# Side-chain swaps in a nanobody against a bacterial DUF4326 domain-containing protein

The target, a DUF4326 domain-containing protein or possibly one domain of it: MNNVLILYPKLFNCYSKFSRKVLKITSSLGAATLVYPDDPNGLIEKFCEESSGKMTNKEFPNWTPDDITHAIIFDDGEEFIEETERLKESKKPLRLIGICITRVINIKTETEYQSEKSTPIYEYIGRGSYWGNPYSMFEEGEDREEVIRKYKYDFDFEKFPNKEKSEVYKLAGKRLGCFCKPQACHGDVLADFLNSWDDGK

The starting nanobody, numbered sequentially rather than by an antibody scheme: EVQLVESGGGLVQPGGSLRLSCAASDYSLIYIEMGWYRQAPGKGREFVAAIFLFGTTKYADSVKGRFTISRDNSKNTVYLQMNSLRAEDTAVYYCAALSADNEGKPYWGQGTQVTVSS

In silico complex, binder last:
């Protein structure tokens, strides 16, 4: 019986890419059980529902290599390093699927990013920057939720006066620097969009 | 607790100049935005100018070209140089600051009066 381990980061939220990759890898296996310690965005459950009974799902928080026959890891280069090494040592068939993850960070704690505003791997997005939130909490009735909601509206409906929405793809895979995290941040609007975007690869 | 201490207001003739200052009391905080709002009698508070952590500035259209905002990060102090003053600039000017550590909650000064009159 084929027990296929699937690991993907919480920030990865693109079902079309998920399903395309998993279907291609599992196409020769016939019926299988998809095993996972966590399904943070429901991608595995949805895939199983769409499989017409061909795939079943099993949550298995304490899995070991002996419990599985195959592994698929959606690899951002950061999250599953130990699991990847353990699976390589066990010699289980393993597929690493490269993904780009955009992350909002607080540069007060990640101080190495404070010296530059833009690099190939980083973009400052706080107020006053190119991607900054123009809505101010200094105005009456404007709290954190409201200014973020207005930012999201402008982004979703292409209301930014000085940039096009398509420029957002230049941020894909970068760390987006602010001072707001762990509080909600307008950067979450950008990161959530990019992490649900199917890059076709 | 952060206090914003404003100074430099006063009475000035049309066409004159004033320089406002505002110092933030807590040197342990990063101030990602500092700026000025004003309120004339019988009107709502309105934005005047802001300066952000990395030096970008923003101005209300009514003051563009006449007012200049700057900051001295070593003193946690923001300045507003007001030139070519007009009667309609008469207002109480409030310092505003936003720190990185206060969950985005703004701080306000007590205000300083600017009066432009012959």
């Amino acid at each position: 019986m084929n027990n296929v381990l699937i690991l993907y980061p919480k920030l990865f939220n693109c079902y079309s890419k998920f399903s395309r990759k998993v279907l291609k890898i599992t196409s020769s296996l016939g019926a299988a059980t998809l095993v996972y310690p966590d399904d943070p965005n429901g991608l595995i459950e949805k895939f199983c529902e769409e499989s017409s009974g061909k795939m079943t799902n099993k949550e298995f928080p304490n899995w070991t290599p002996d419990d599985i026959t195959h592994a698929i890891i959606f690899d951002d280069g950061e999250e599953f390093i130990e699991e990847t090494e353990r699976l390589k040592e066990s010699k289980k068939p393993l597929r690493l699927i490269g993904i780009c993850i955009t992350r909002v960070i607080n540069i007060k704690t990640e101080t190495e990013y404070q010296s530059e505003k833009s690099t190939p791997i980083y973009e400052y997005i706080g107020r006053g920057s190119y991607w900054g939130n123009p809505y101010s909490m200094f105005e009456e009735g404007e709290d954190r939720e409201e200014v973020i909601r207005k930012y999201k509206y402008d982004f979703d409906f292409e209301k930014f006066p000085n940039k096009e929405k398509s420029e957002v793809y230049k941020l894909a895979g970068k760390r987006l620097g602010c001072f707001c995290k762990p509080q909600a941040c307008h950067g979450d609007v950008l990161a959530d969009f990019l992490n649900s975007w199917d890059d076709g690869k | 607790e952060v206090q914003l201490v404003e100074s430099g207001g006063g009475l000035v003739q049309p066409g004159g100049s004033l320089r406002l200052s505002c110092a933030a009391s807590d040197y342990s905080l990063i101030y990602i935005e500092m700026g000025w709002y004003r309120q004339a009698p019988g009107k709502g508070r309105e934005f005047v100018a802001a300066i952000f952590l990395f030096g970008t500035t923003k101005y209300a259209d009514s003051v563009k070209g006449r007012f200049t905002i700057s900051r001295d990060n070593s003193k946690n102090t923001v300045y507003l140089q007001m030139n070519s003053l007009r009667a309609e600039d008469t207002a109480v000017y409030y310092c505003a600051a936003l720190s990185a550590d206060n969950e985005g909650k703004p701080y306000w000064g007590q205000g300083t009066q600017v009066t432009v009159s012959s």

Every structure and binding outcome described here came from computation, not from experiment.

## Trial 1: A100W

Swapping A100 in the binder's CDR3 loop for tryptophan left predicted affinity about the same. The alanine had rested against target F179, and the much larger indole kept that contact while also reaching target K108. Elsewhere, binder T56 stopped packing against target G128. The gain and loss may have offset each other, and the starting design remained the running best.

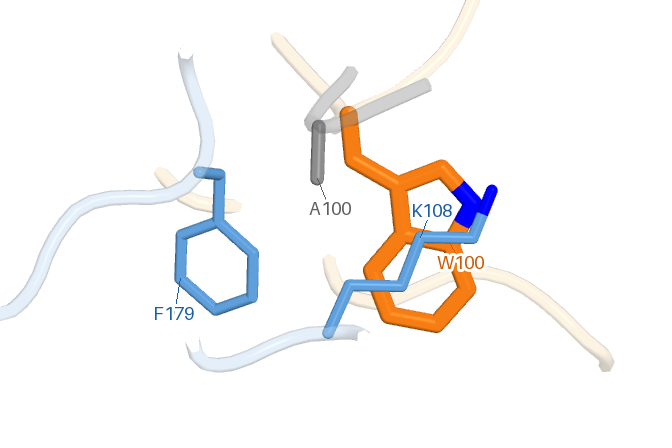
Close-up of A100W, with the old side chain in gray, the new one in orange and target K108 and F179 in blue. These views use one predicted model apiece and draw its polar contacts as dashes; a bond that most other predictions lack is treated as absent in the text.

## Trial 2: T56P

Proline in place of T56 in CDR2 made no real difference to predicted affinity, and the swap was not kept. The threonine had lain against target G128 and hydrogen-bonded to its backbone. Proline, which cannot donate a hydrogen bond, kept only the packing. This suggested that the bond added little net benefit, as often happens where water can take its place.

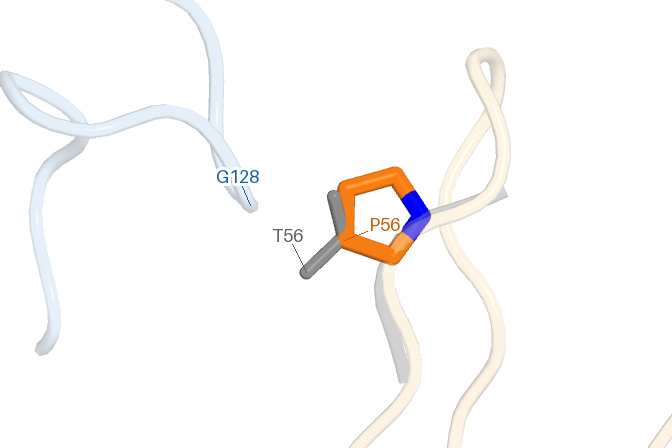
Close-up of T56P with target G128.

## Trial 3: E33D

Predicted affinity decreased when E33 in CDR1 was shortened to aspartate. The glutamate had formed a salt bridge with target R127 while leaning on target F138. Aspartate kept the bridge and packed against R127, but no longer against F138, and binder E103 lost its backbone hydrogen bond to target R144. Since the charge was unchanged, reach probably mattered, and E33 stayed.

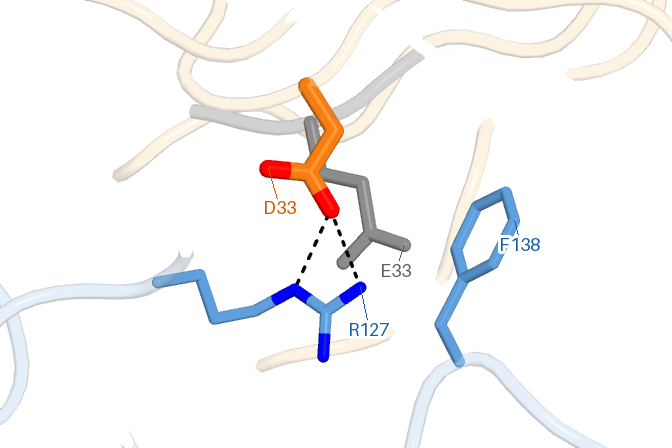
Close-up of E33D with target R127 and F138.

## Trial 4: I30L

The CDR1 swap I30L held predicted affinity roughly level and was set aside. Isoleucine and leucine have the same size but branch at different carbons, and each made a nonpolar contact with target F179. That contact seemed indifferent to the change in shape.

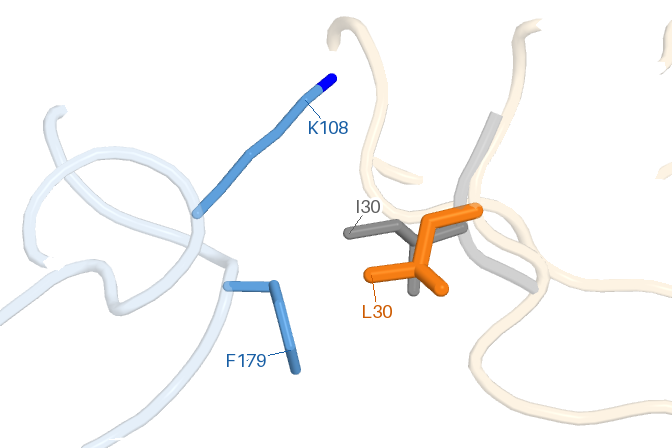
Close-up of I30L with target K108 and F179.

## Trial 5: Y107L

Replacing Y107 in CDR3 with leucine increased predicted affinity, and this design became the running best. Neither side chain did more than graze target F138. The new contact appeared next door, where binder P106 now packed against target M137. The effect was therefore probably indirect: removing the bulky ring may have let the loop settle more closely on the target.

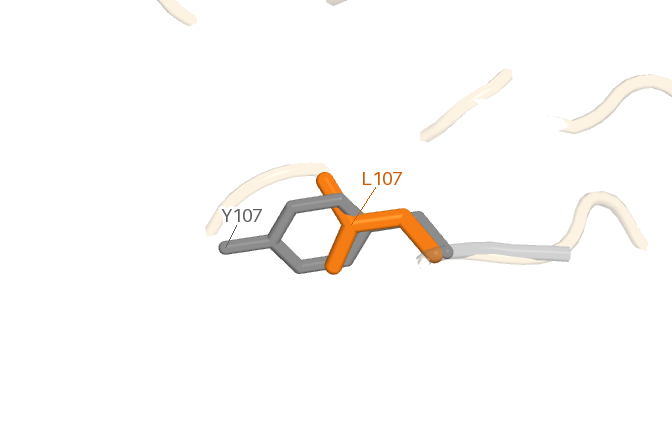
Close-up of Y107L, with no target residue near enough to be drawn.

## Trial 6: L98I

Made on the design now carrying Y107L, the CDR3 swap L98I decreased predicted affinity and was dropped. Both residues packed against target F138, so the contacts alone did not explain the loss. One possibility is that isoleucine, which branches closer to the backbone, fitted the ring less snugly.

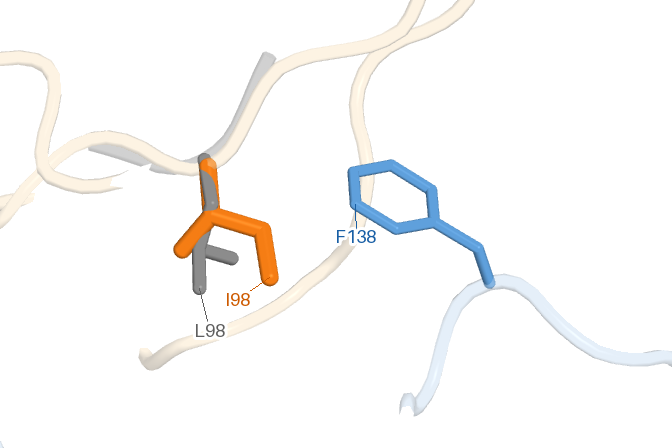
Close-up of L98I with target F138.

## Trial 7: A100L

A large decrease in predicted affinity followed the swap of A100 in CDR3 for leucine, so alanine stayed. Leucine met target F179 as alanine had, and no lost contact accounted for the result. Size alone was a poor explanation, because tryptophan had been tolerated here in the starting design. A branched side chain may have been harder to accommodate than either a methyl group or a flat ring.

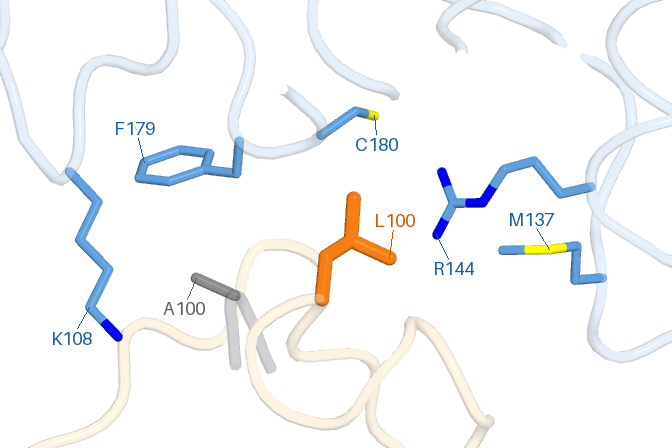
Close-up of A100L with target K108, M137, R144, F179 and C180.

## Trial 8: A97T

With threonine replacing A97 in CDR3, predicted affinity was essentially unchanged, and the running best stood. Alanine had only brushed target F138, and threonine did the same. Its extra methyl and hydroxyl groups apparently found room, but no new partner on the target.

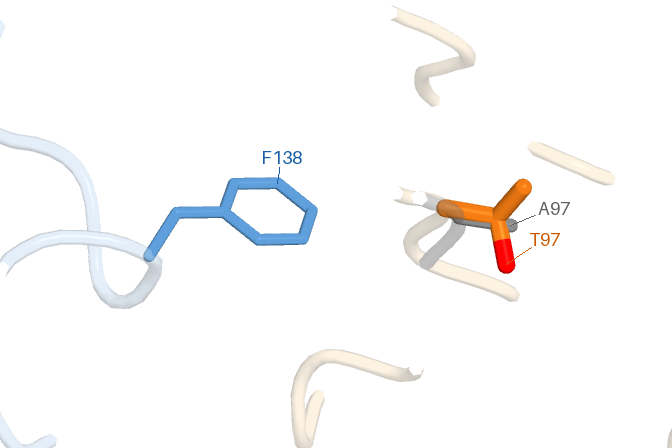
Close-up of A97T with target F138.

## Trial 9: A97N

Asparagine at the same CDR3 position decreased predicted affinity and was not carried forward. It made no consistent contact with the target, and the interface shifted around it. Binder L53 gained target Y124, and binder F54 gained target Q114 and S115. Meanwhile, binder I30 came away from target F179, and binder E33 and Y37 from target F138. The packing lost around those phenylalanines seemed to outweigh what CDR2 picked up.

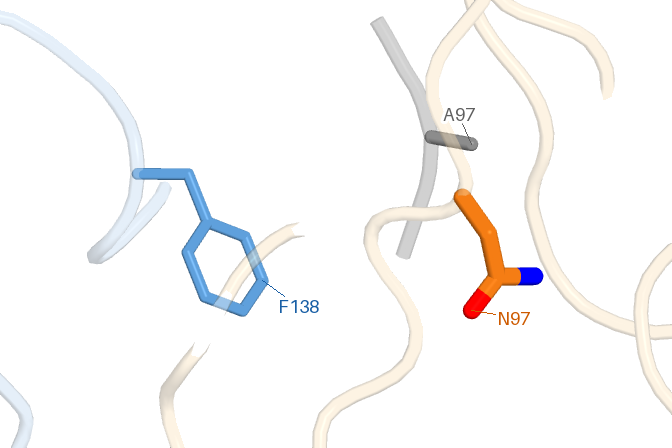
Close-up of A97N with target F138.

## Trial 10: F52I

Changing F52 in CDR2 to isoleucine sharply decreased predicted affinity, and the swap was discarded. The phenylalanine had lain against target R127 and G128, a natural setting for a flat ring, which can cover an arginine side chain and the exposed backbone of a glycine. With isoleucine, the binder could not be placed reliably on the target, so its contacts were unknown. The ring may have helped to fix the binder's overall orientation.

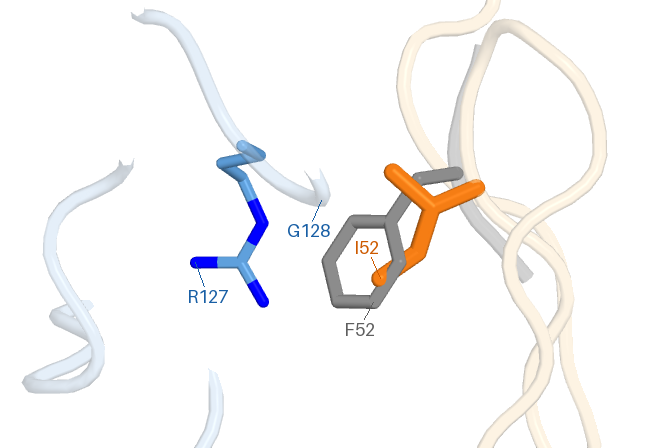
Close-up of F52I with target R127 and G128.

## Trial 11: A100V

Valine in place of A100 in CDR3 decreased predicted affinity, though less severely than leucine had. It too kept the contact with target F179, leaving the cause unclear. The result fitted the idea that branched aliphatic side chains sat awkwardly here, and the running best kept its alanine.

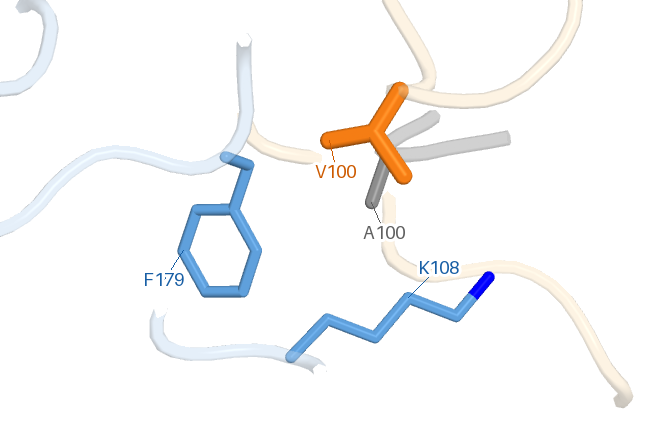
Close-up of A100V with target K108 and F179.

## Trial 12: L53F

Predicted affinity increased when L53 in CDR2 became phenylalanine. Leucine had reached only target F179, whereas the ring also lay against target Q114 and Y124. Its binder neighbour F54 gained packing with target Q114, S115 and E116. A broad aromatic face plausibly suited the target's own rings and helped seat this stretch of CDR2. The swap was kept, making Y107L+L53F the running best.

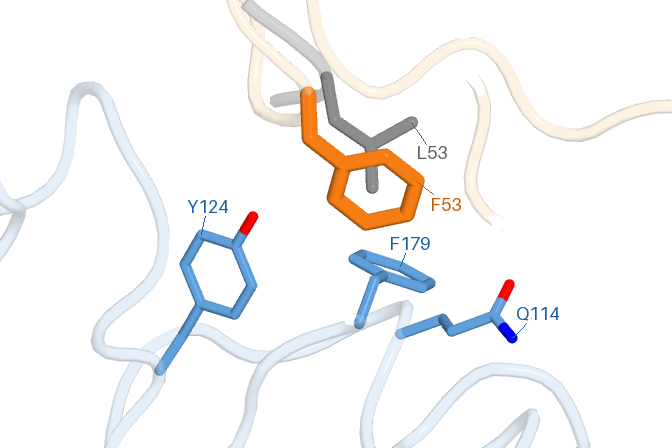
Close-up of L53F with target Q114, Y124 and F179.

## Trial 13: A96S

The swap A96S, at the base of CDR3, produced no clear change in predicted affinity and was not adopted. Serine packed against target F138 just as alanine had. Both are small, and the added hydroxyl appeared to be tolerated without gaining a hydrogen bond to the target.

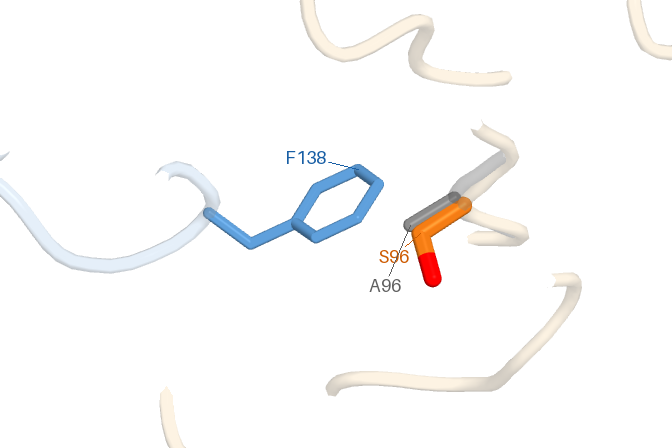
Close-up of A96S with target F138.

## Trial 14: L107T

Predicted affinity stayed about level when L107 in CDR3 was exchanged for threonine, so leucine remained. Either residue made only glancing contact with target F138. That a smaller, more polar side chain did as well suggested that the earlier gain here owed more to removing tyrosine than to any special property of leucine.

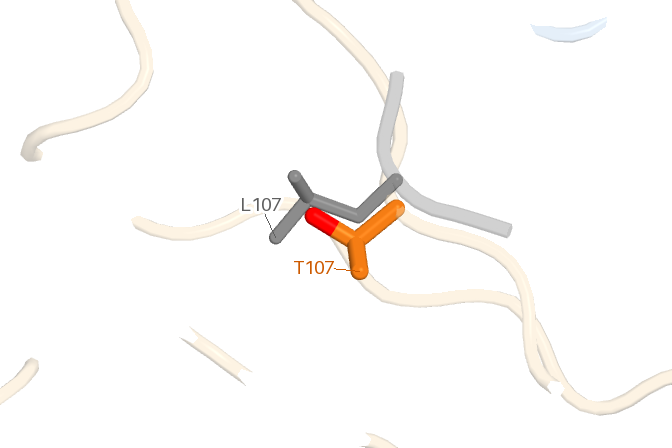
Close-up of L107T, with no target residue close enough to be shown.

## Trial 15: I32F

Putting phenylalanine at I32 in CDR1 left predicted affinity much as it was. The ring took over isoleucine's contact with target F179. Farther off, binder E103 gained packing and a hydrogen bond with target Q183, while binder E33 lost target F138 and binder F54 lost target S115. This looked like an even trade, and the swap was not kept.

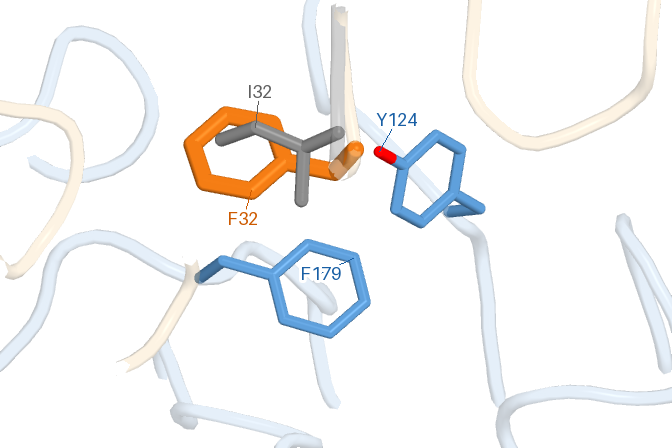
Close-up of I32F with target Y124 and F179.

## Trial 16: F53E

Glutamate in place of F53 in CDR2 brought a decrease in predicted affinity. It still touched target F179 but gave up target Q114 and Y124. Binder F54 lost target K117 and gained target I107, and binder T56 exchanged its hydrogen bond to the backbone of target G128 for simple packing. A carboxylate is costly to strip of water and was probably a poor match for this largely aromatic patch. F53 was retained.

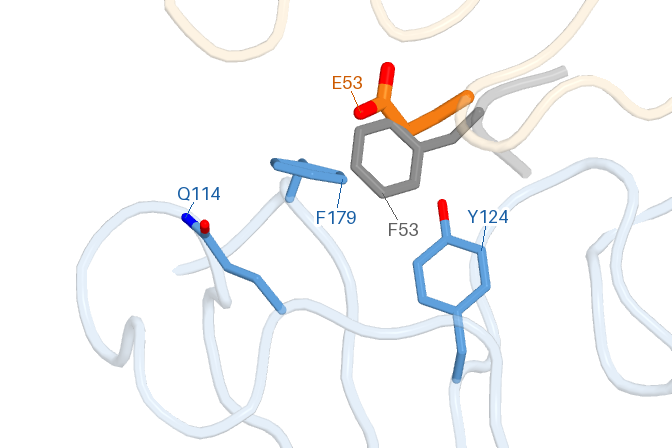
Close-up of F53E with target Q114, Y124 and F179.

## Trial 17: I32Y

Tyrosine at I32 in CDR1 had no appreciable effect on predicted affinity, and isoleucine stayed. Contact with target F179 was preserved. Binder Y37, in the framework, gained a hydrogen bond to target E139, and binder E103 both packed against and hydrogen-bonded to target Q183, but binder E33 lost its packing on target F138. The added polar contacts may have done no more than make up for that loss.

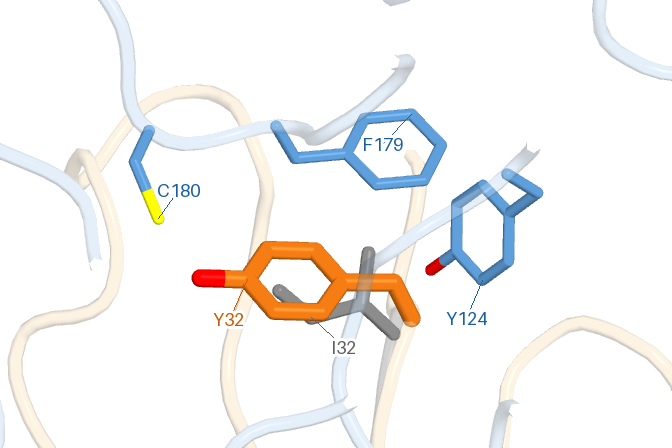
Close-up of I32Y with target Y124, F179 and C180.

## Trial 18: A97F

Enlarging A97 in CDR3 to phenylalanine left predicted affinity about unchanged, and the swap was set aside. Even this large ring only skimmed target F138, while binder I30 lost its contact with target F179. Since threonine had also been tolerated, the earlier decrease with asparagine probably reflected its polar amide or its backbone preferences rather than its size.

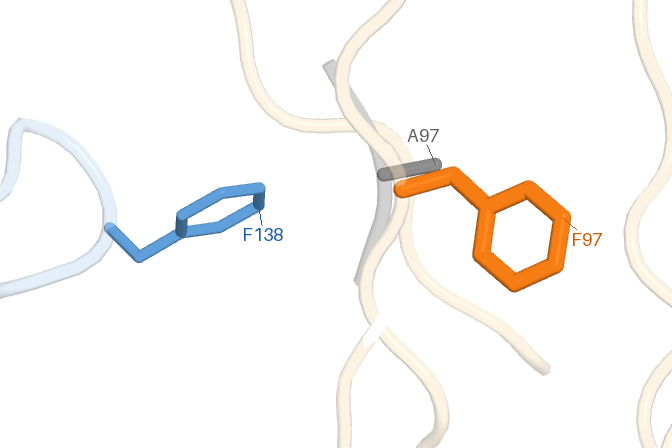
Close-up of A97F with target F138.

## The final design: L53F+Y107L

The best design overall carried L53F+Y107L, which together gave a large increase in predicted affinity over the start. Its interface was modelled with confidence.

Its sequence: EVQLVESGGGLVQPGGSLRLSCAASDYSLIYIEMGWYRQAPGKGREFVAAIFFFGTTKYADSVKGRFTISRDNSKNTVYLQMNSLRAEDTAVYYCAALSADNEGKPLWGQGTQVTVSS

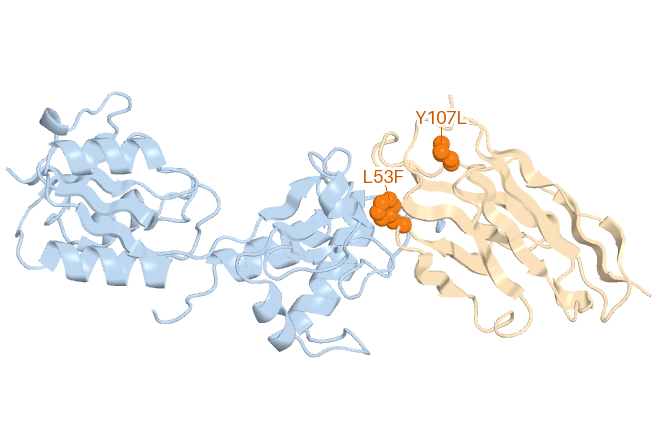
The whole final complex, with the target in pale blue, the binder in pale orange and the side chains changed by L53F+Y107L as orange spheres.

## What this target wants from a binder

The predictions favored an aromatic run in CDR2. Binder F52 covered target R127 and G128, binder F53 spanned target Q114, Y124 and F179, and binder F54 lay along target Q114 to K117 and Y124. Phenylalanine did far better than isoleucine at position 52, and better than leucine or glutamate at 53. Position 54 was never varied.

They also favored close packing around the target's F138 and F179. Target F138 was surrounded by binder E33, Y37, A96, L98, P106 and W108. Here leucine was preferred to isoleucine at 98, either alanine or serine served at 96, and glutamate at 33 had the length to touch the ring while pairing with target R127. Target F179 met binder I30, I32, F53 and A100, with leucine acceptable at 30 and aromatic rings at 32. Nearby, binder D101 formed a salt bridge with target K108, although no swap tested its importance.

At the edge of the interface, binder position 107 did better with leucine than with tyrosine, and threonine served about as well as leucine. The binder changes that the predictions disfavored were loss of the ring at 52 or 53, a shorter acid at 33, asparagine at 97, isoleucine at 98, and valine or especially leucine at 100. Several of these look conservative on paper, so side-chain shape and reach appeared to matter even when charge or hydrophobic character was preserved.